Mutational review of a nanobody against CEACAM5

The starting design is a nanobody modelled against an Ig-like C2-type domain of the human cell adhesion molecule CEACAM5. Every structure and binding effect here is a model's estimate, and none has been measured.

Target sequence: PTISPSYTYYRPGVNLSLSCHAASNPPAQYSWLIDGNIQQHTQELFISNITEKNSGLYTCQANNSASGHSRTTVKTIT

Starting nanobody: QVQLVESGGGLVQAGGSLRLSCAASGSDYSLNHVGWYRQAPGKQRDFLAVIDGEDITNYADSVKGRFTISRDNAKNTAYLQMNSLKVEDTAVYYCAADFETEDSELYWGQGTQVTVSS

Numbering is sequential along each chain, not by an antibody scheme. The nanobody lies across the target's strands, with His33 of CDR1 and Val50 of CDR2 against target Leu57 and Val74. Framework residues Tyr37, Phe47 and Trp108 cover target Asp35, Gly36, Ser55 and Gly56, while CDR3 runs along target His69 to Thr72. Each variant is compared with its parent, the best design up to that point.

The first variant changes aspartate 98 to tryptophan, and its predicted grip on the target loosens. Asp98, in CDR3, rests against target Thr72, whereas the tryptophan variant has no reliable docked position. A large indole may not fit where the short carboxylate sits, and the parent stays.

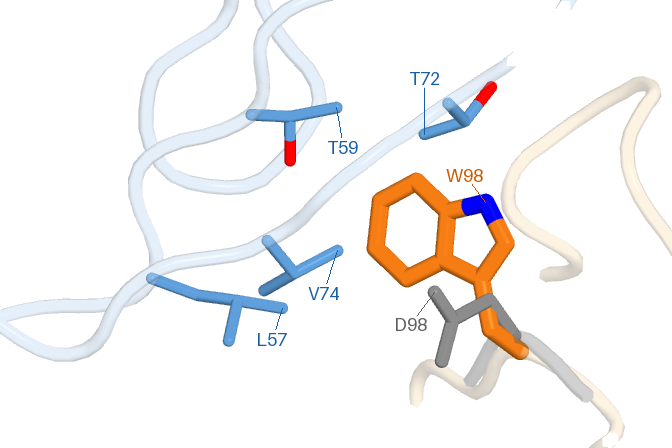
Aspartate 98 to tryptophan near target Leu57, Thr59, Thr72 and Val74, with the old side chain gray, the new one orange and target residues blue. Dashes in these pictures mark polar contacts in a single prediction; only those that persist from model to model count as bonds in the text.

Relative to the parent, asparagine 58 to histidine probably binds about the same. Asn58, in CDR2, lies against target Thr76. Histidine is also polar and can form hydrogen bonds, but the model is too unsure of this complex to show whether it does. The mutation is not adopted here.

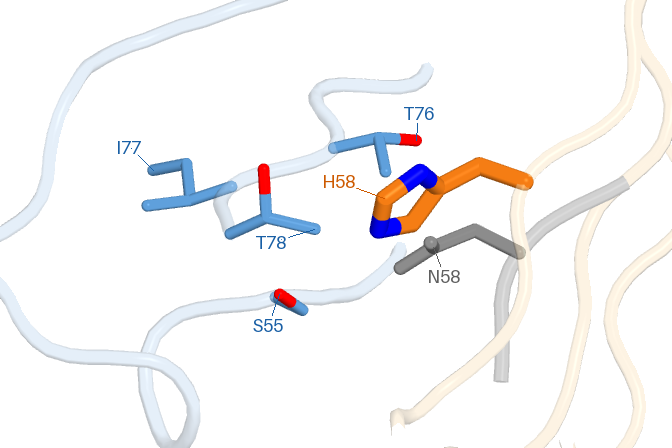
Asparagine 58 to histidine beside target Ser55, Thr76, Ile77 and Thr78.

With leucine 106 to phenylalanine, predicted affinity falls. Leu106 of CDR3 meets target Leu57, pairing two aliphatic side chains, and the variant cannot be placed with confidence. Phenylalanine is still hydrophobic, so its larger, flatter shape is the likelier problem. Leucine stays.

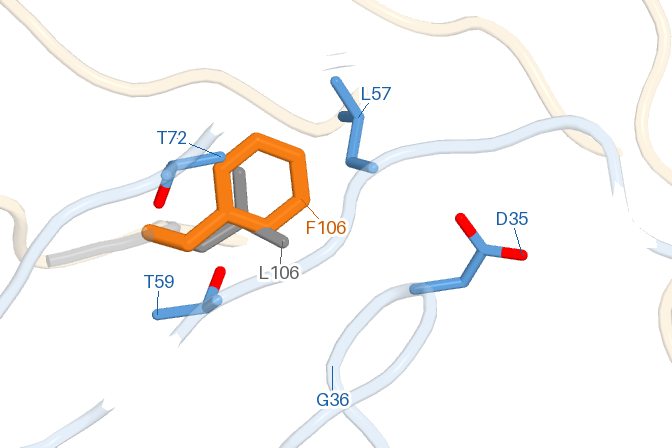
Leucine 106 to phenylalanine, laid onto the parent's pose, near target Gly36, Leu57 and Thr72.

Combining aspartate 28 to serine, asparagine 58 to histidine and glutamate 105 to tyrosine tightens the modelled grip. Position 28 in CDR1 has no lasting target contact either way. His58 keeps the contact with target Thr76 and adds a hydrogen bond to target Ser55. In CDR3, Glu105 only grazes target Ser70, whereas Tyr105 lies against it, bonds to it through the backbone and also hydrogen-bonds to the backbone of target Gly68. His58 alone made little difference, so the gain may need the other mutations. All three enter the new parent.

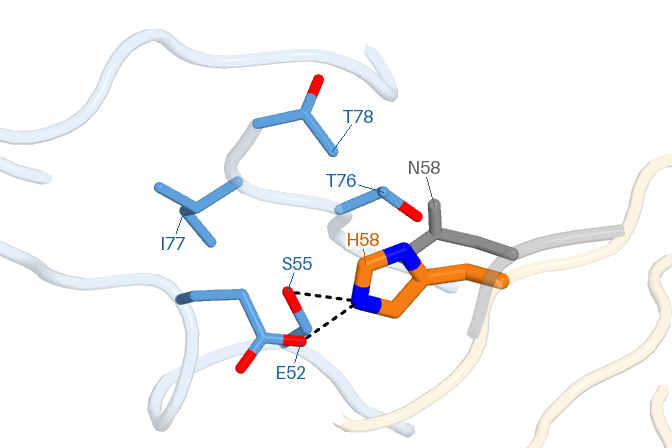
Asparagine 58 to histidine among target Glu52, Ser55, Thr76, Ile77 and Thr78.

Leucine 106 to glutamine probably binds much worse than this parent. The leucine's contact with target Leu57 gives way to an uncertain pose. Glutamine is of similar size, but its amide is presumably a poor partner for a hydrocarbon surface. The mutation is dropped.

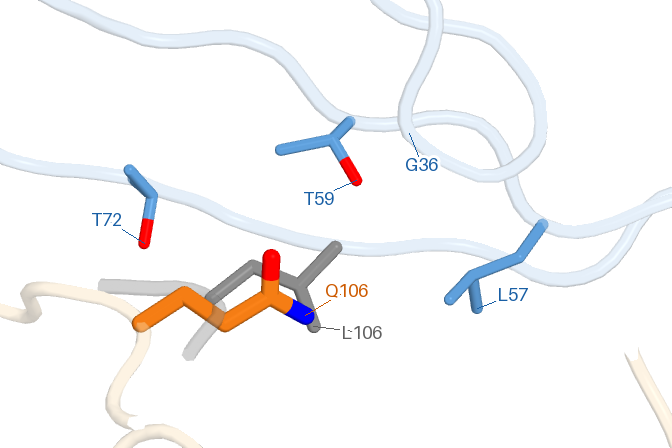
Leucine 106 to glutamine near target Gly36, Leu57, Thr59 and Thr72.

After histidine 33 to asparagine and aspartate 52 to serine, computed affinity improves. Asn33 keeps the histidine's contacts with target Leu57 and Val74 and adds a hydrogen bond to the backbone of target Thr72. Ser52 in CDR2 settles against target Val74, which the aspartate only brushed. Elsewhere, binder Ile56 reaches target Thr8, and Tyr105 loses its backbone bond to target Ser70. Smaller, neutral side chains may let the loops approach more closely, though the two effects cannot be separated. Both are carried forward.

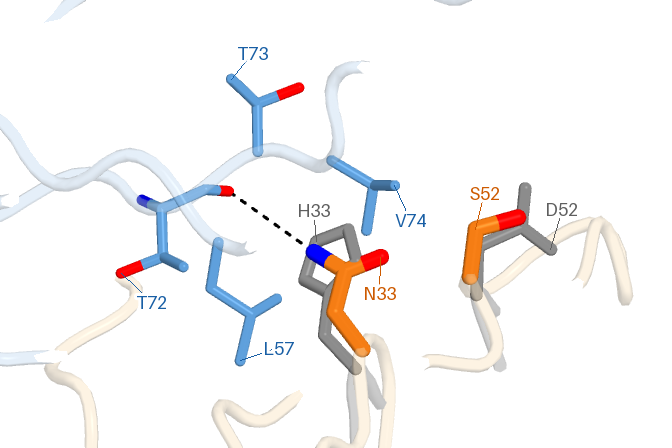
Histidine 33 to asparagine and aspartate 52 to serine by target Leu57, Thr72, Thr73 and Val74.

Changing phenylalanine 99 to leucine tightens the predicted grip. Neither side chain at this CDR3 position makes steady contact with the target, and binder Asn33 loses its contact with target Leu57, so the contacts do not explain the gain. An effect on loop shape is possible. Leu99 joins the parent.

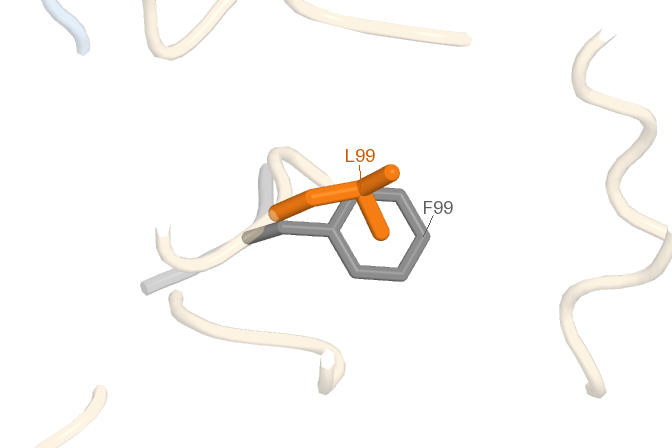
Phenylalanine 99 to leucine, with no target residue close enough to draw.

A variant with glycine 35 to isoleucine, aspartate 103 to glutamine and leucine 106 to valine probably binds far worse. In the parent, Gly35 of CDR1 and Leu106 both lightly touch target Leu57, and Asp103 of CDR3 hydrogen-bonds to target His69. No dependable pose emerges for the variant. Isoleucine could crowd the space that glycine leaves, and valine has less reach than leucine, but no single cause is established. None is kept.

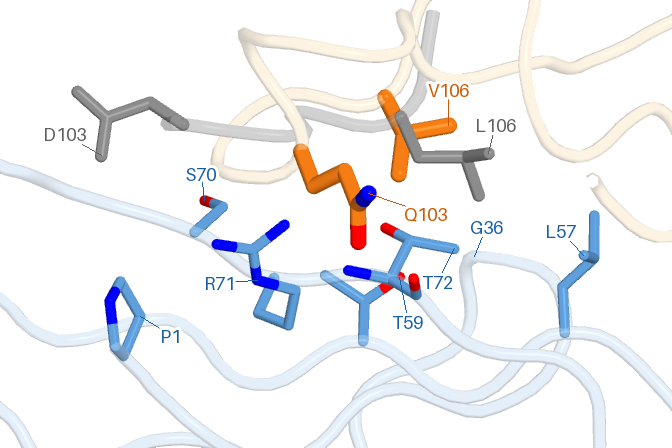
Aspartate 103 to glutamine and leucine 106 to valine, laid onto the parent's pose, near target Leu57, Ser70, Arg71 and Thr72.

Predicted affinity after serine 104 to aspartate and tyrosine 105 to glutamine is essentially unchanged. Ser104 of CDR3 pairs its backbone with target Ser70 and Thr72, while Asp104 only skims these and target Arg71. Tyr105 makes just light contact in this parent, as does Gln105. The lost hydrogen bonds carry no evident cost, which the contacts leave unexplained. The parent is retained.

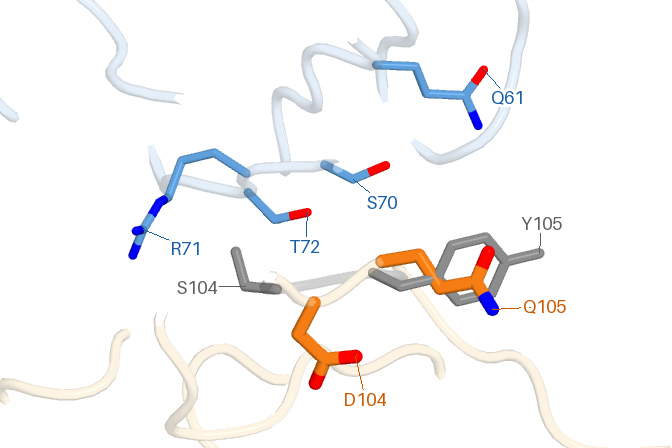
Serine 104 to aspartate and tyrosine 105 to glutamine beside target Gln61, Ser70, Arg71 and Thr72.

With isoleucine 56 to valine, aspartate 98 to tyrosine and tyrosine 105 to alanine, the modelled grip loosens sharply. The parent's Ile56, in CDR2, sits against target Thr8 and Tyr9, and Asp98 against target Thr72, but the variant has no trustworthy placement. An aromatic at 98 recalls the tryptophan result, although shortening the other two side chains could also matter. All three are discarded.

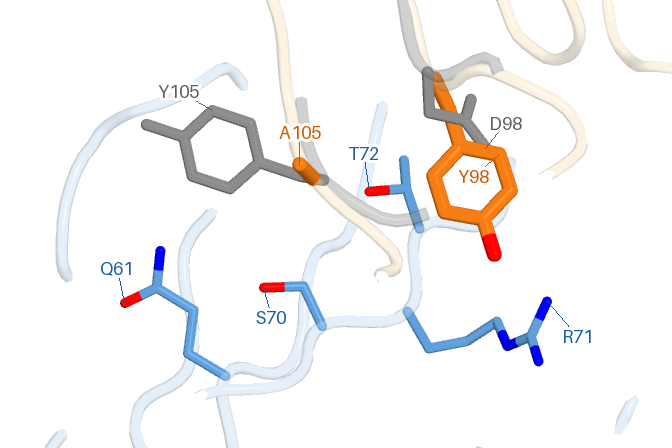
Aspartate 98 to tyrosine and tyrosine 105 to alanine, laid onto the parent's pose, near target Gln61, Ser70, Arg71 and Thr72.

Relative to the parent, histidine 58 to methionine with leucine 106 to valine probably binds much worse. His58 contacts target Glu52, Ser55 and Thr76, hydrogen-bonding to the serine, and methionine is poorly equipped to replace that bond. The variant's pose is unresolved, and valine may share the blame. The parent stands.

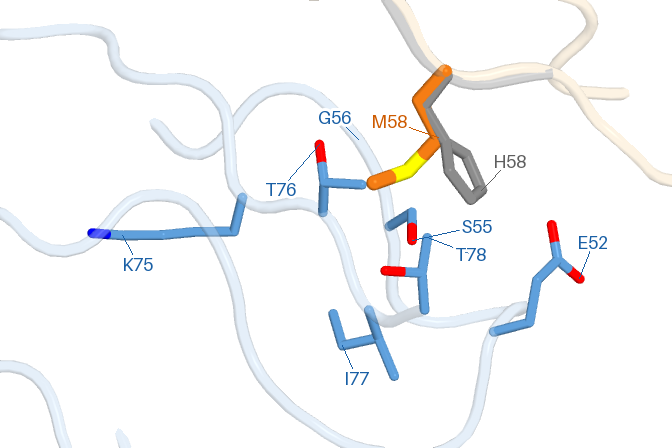
Histidine 58 to methionine, laid onto the parent's pose, near target Glu52, Ser55 and Thr76.

Serine 104 to tyrosine reduces computed affinity. Tyr104 leans on target Arg71 and still bonds to target Ser70 and Thr72 through its backbone, but the serine's backbone-to-backbone pairing is gone. Binder Asp103 takes up pairing with target Ser70, while binder Glu102 loses a backbone bond to target Arg71. Since the Asp104 variant lost pairing without a penalty, the ring's bulk may be the trouble. Serine stays.

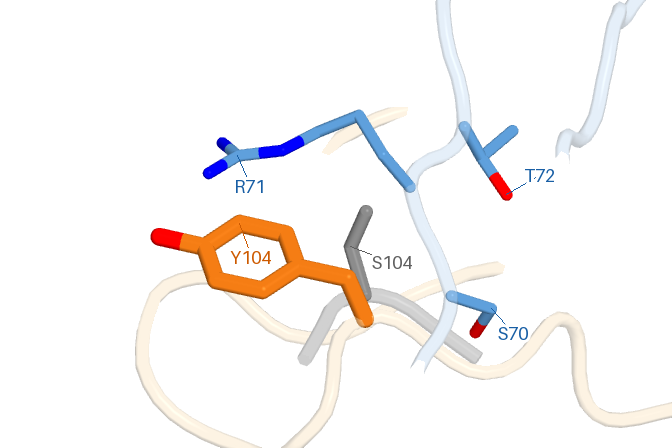
Serine 104 to tyrosine beside target Ser70, Arg71 and Thr72.

Alanine 96 to leucine, tyrosine 105 to isoleucine and leucine 106 to aspartate together loosen the predicted grip greatly. The parent's Ala96, in CDR3, and Leu106 both lie at the edge of target Leu57, and the variant does not dock convincingly. Extra bulk and a charge beside that leucine are plausible liabilities, though neither is tested alone. The set is rejected.

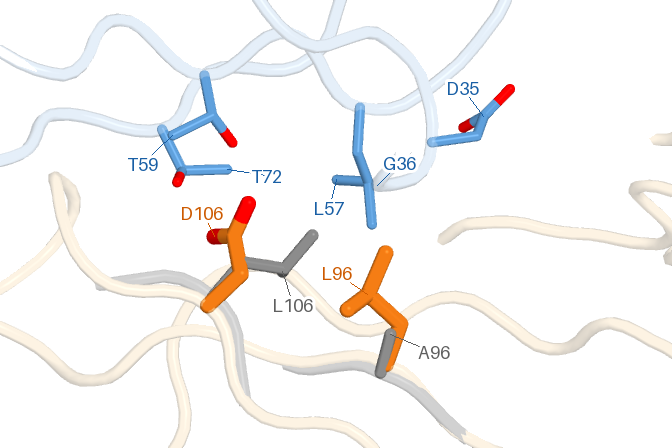
Leucine 106 to aspartate and alanine 96 to leucine, laid onto the parent's pose, near target Asp35, Gly36, Leu57 and Thr59.

Asparagine 33 to serine with glutamate 102 to leucine probably binds far worse than the parent. Asn33 bonds to the backbone of target Thr72 and touches target Val74, while Glu102 of CDR3 makes a backbone bond to target Arg71. The new contacts cannot be read from the uncertain model. Serine may be too short to do the asparagine's job, or leucine may disturb the loop. Neither is retained.

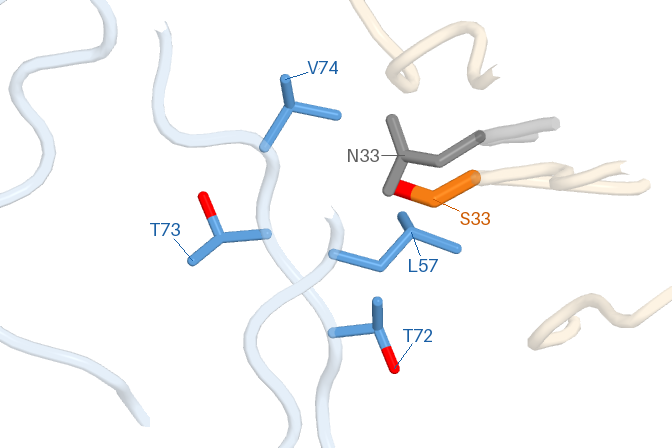
Asparagine 33 to serine near target Leu57, Thr72, Thr73 and Val74.

For aspartate 103 to glycine, predicted affinity rises. The aspartate's contact and hydrogen bond with target His69 disappear, and Gly103 instead pairs its backbone with target Ser70. Binder Phe47 gains contact with target Gly56, while Glu102 loses its bond to target Arg71 and Ser104 loses one to target Thr72. Glycine's small size and flexibility may let CDR3 lie more comfortably along the strand. This becomes the parent.

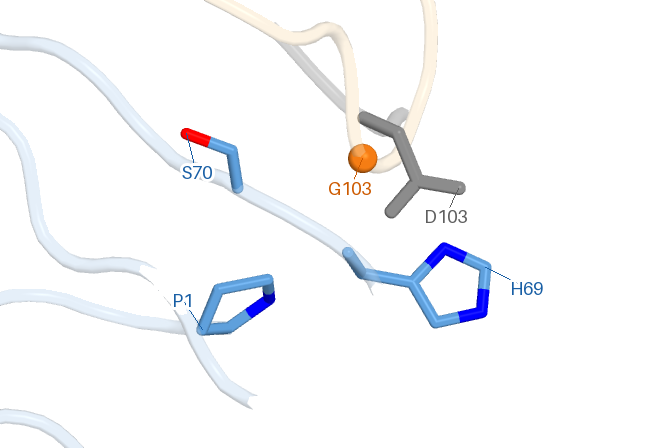
Aspartate 103 to glycine near target Pro1, His69 and Ser70.

With serine 52 to tyrosine, histidine 58 to tyrosine and alanine 96 to leucine, the modelled grip becomes much looser. In the parent, Ser52 fits against target Val74, His58 hydrogen-bonds to target Ser55 and Thr76, and Ala96 grazes target Leu57. The variant finds no secure position. Every mutation adds volume, so crowding is a reasonable guess, and none is kept.

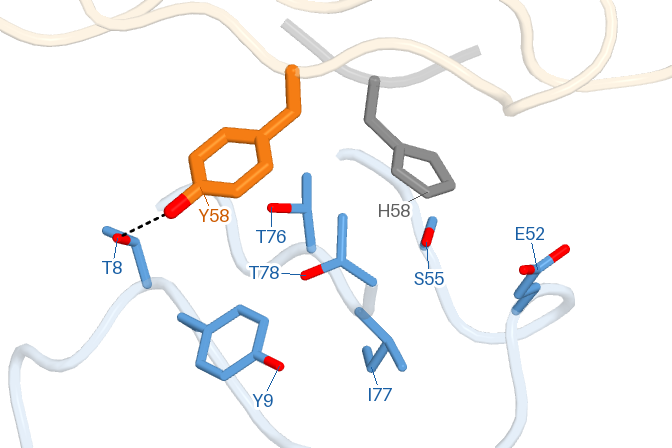
Histidine 58 to tyrosine near target Tyr9, Glu52, Ser55 and Thr76.

Relative to the parent, serine 52 to tyrosine, glycine 103 to tyrosine and tyrosine 105 to tryptophan probably bind much worse as a set. Tyr52 keeps target Val74, reaches Thr8 and hydrogen-bonds to Tyr9. Trp105 spreads over target Gln61, Gly68 and Ser70 but lacks the tyrosine's bond to Gly68. Positions 103 and 104 both lose backbone pairing with target Ser70, binder Val50 leaves target Leu57, and Ile56 leaves target Thr8. The rings seem to gain their contacts by displacing existing ones, and the parent stays.

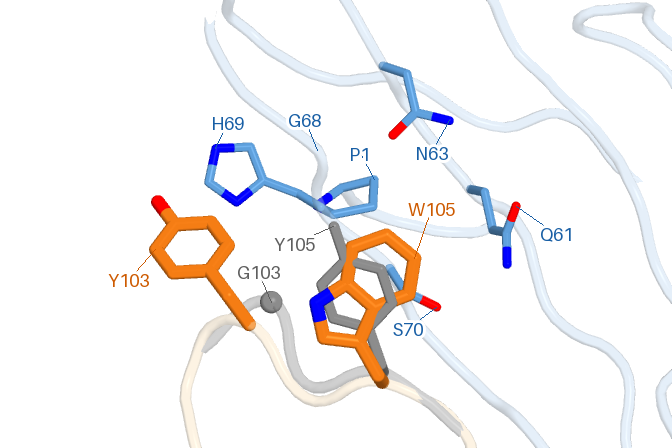
Tyrosine 105 to tryptophan and glycine 103 to tyrosine near target Gln61, Gly68, His69 and Ser70.

Computed affinity after glycine 103 to threonine and tyrosine 105 to leucine is greatly reduced. The parent's bonds from these positions to target Ser70 and Gly68 give way to an ill-defined complex. Branched threonine may restrict the loop, and leucine has no hydroxyl to offer the Gly68 backbone. Both are dropped.

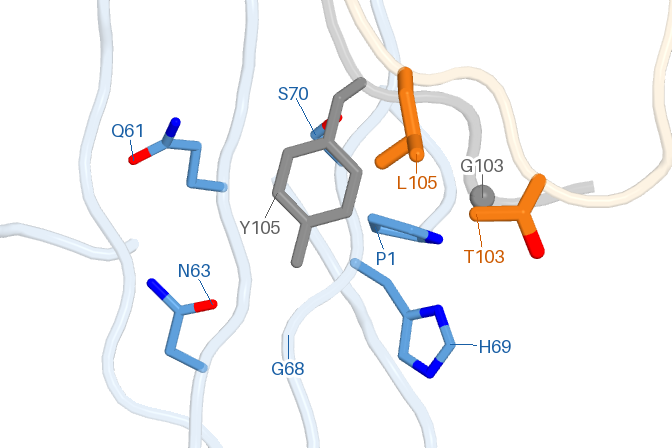
Tyrosine 105 to leucine and glycine 103 to threonine near target Gln61, Gly68, His69 and Ser70.

Glycine 103 to tyrosine, on its own, loosens the predicted grip sharply. The ring lies against target His69, but this position's backbone pairing with target Ser70 is lost. This mutation alone is enough for a large drop, which suggests that the loop needs room here more than it needs a side-chain contact. Glycine stays.

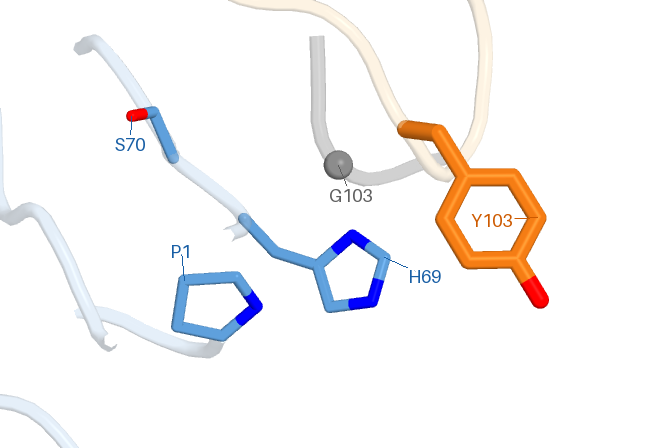
Glycine 103 to tyrosine near target Pro1, His69 and Ser70.

The best design overall is the parent carrying Ser28, Asn33, Ser52, His58, Leu99, Gly103 and Tyr105. Its interface is modelled with confidence, and it is predicted to bind far better than the start.

Final nanobody: QVQLVESGGGLVQAGGSLRLSCAASGSSYSLNNVGWYRQAPGKQRDFLAVISGEDITHYADSVKGRFTISRDNAKNTAYLQMNSLKVEDTAVYYCAADLETEGSYLYWGQGTQVTVSS

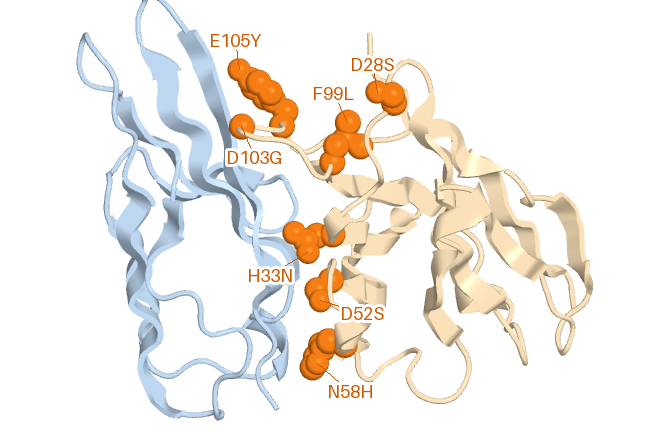
The whole final complex, with the target pale blue, the binder pale orange and side chains that differ from the start as orange spheres.

The predictions favor a binder that covers target Leu57 and Val74 with modest side chains and surrounds them with hydrogen bonds. Binder Val50 and Leu106 supply aliphatic contact, and every replacement tried at 106 fares worse, alone or in combination. Small, neutral Asn33 and Ser52 suit the area around target Thr72 and Val74, while His58 offers polar partners to target Ser55 and Thr76, though these three gain only in combinations. Along the target strand from Gly68 to Thr72, the models favor glycine at 103, with Ser104 joining it in backbone pairing and Tyr105 reaching Gly68. Leucine is preferred to phenylalanine at 99 for reasons that remain unclear.

Framework residues Tyr37, Arg45 and Trp108 hold the target's Asp35 to Asn37 stretch, and binder Asp61 remains near the like charge of target Glu52, but none of these is varied. The clearest things to avoid in the predictions are large aromatics at 98, 103, 104 and 106, a polar side chain at 106, and new ring contacts that displace CDR3 from the target's backbone.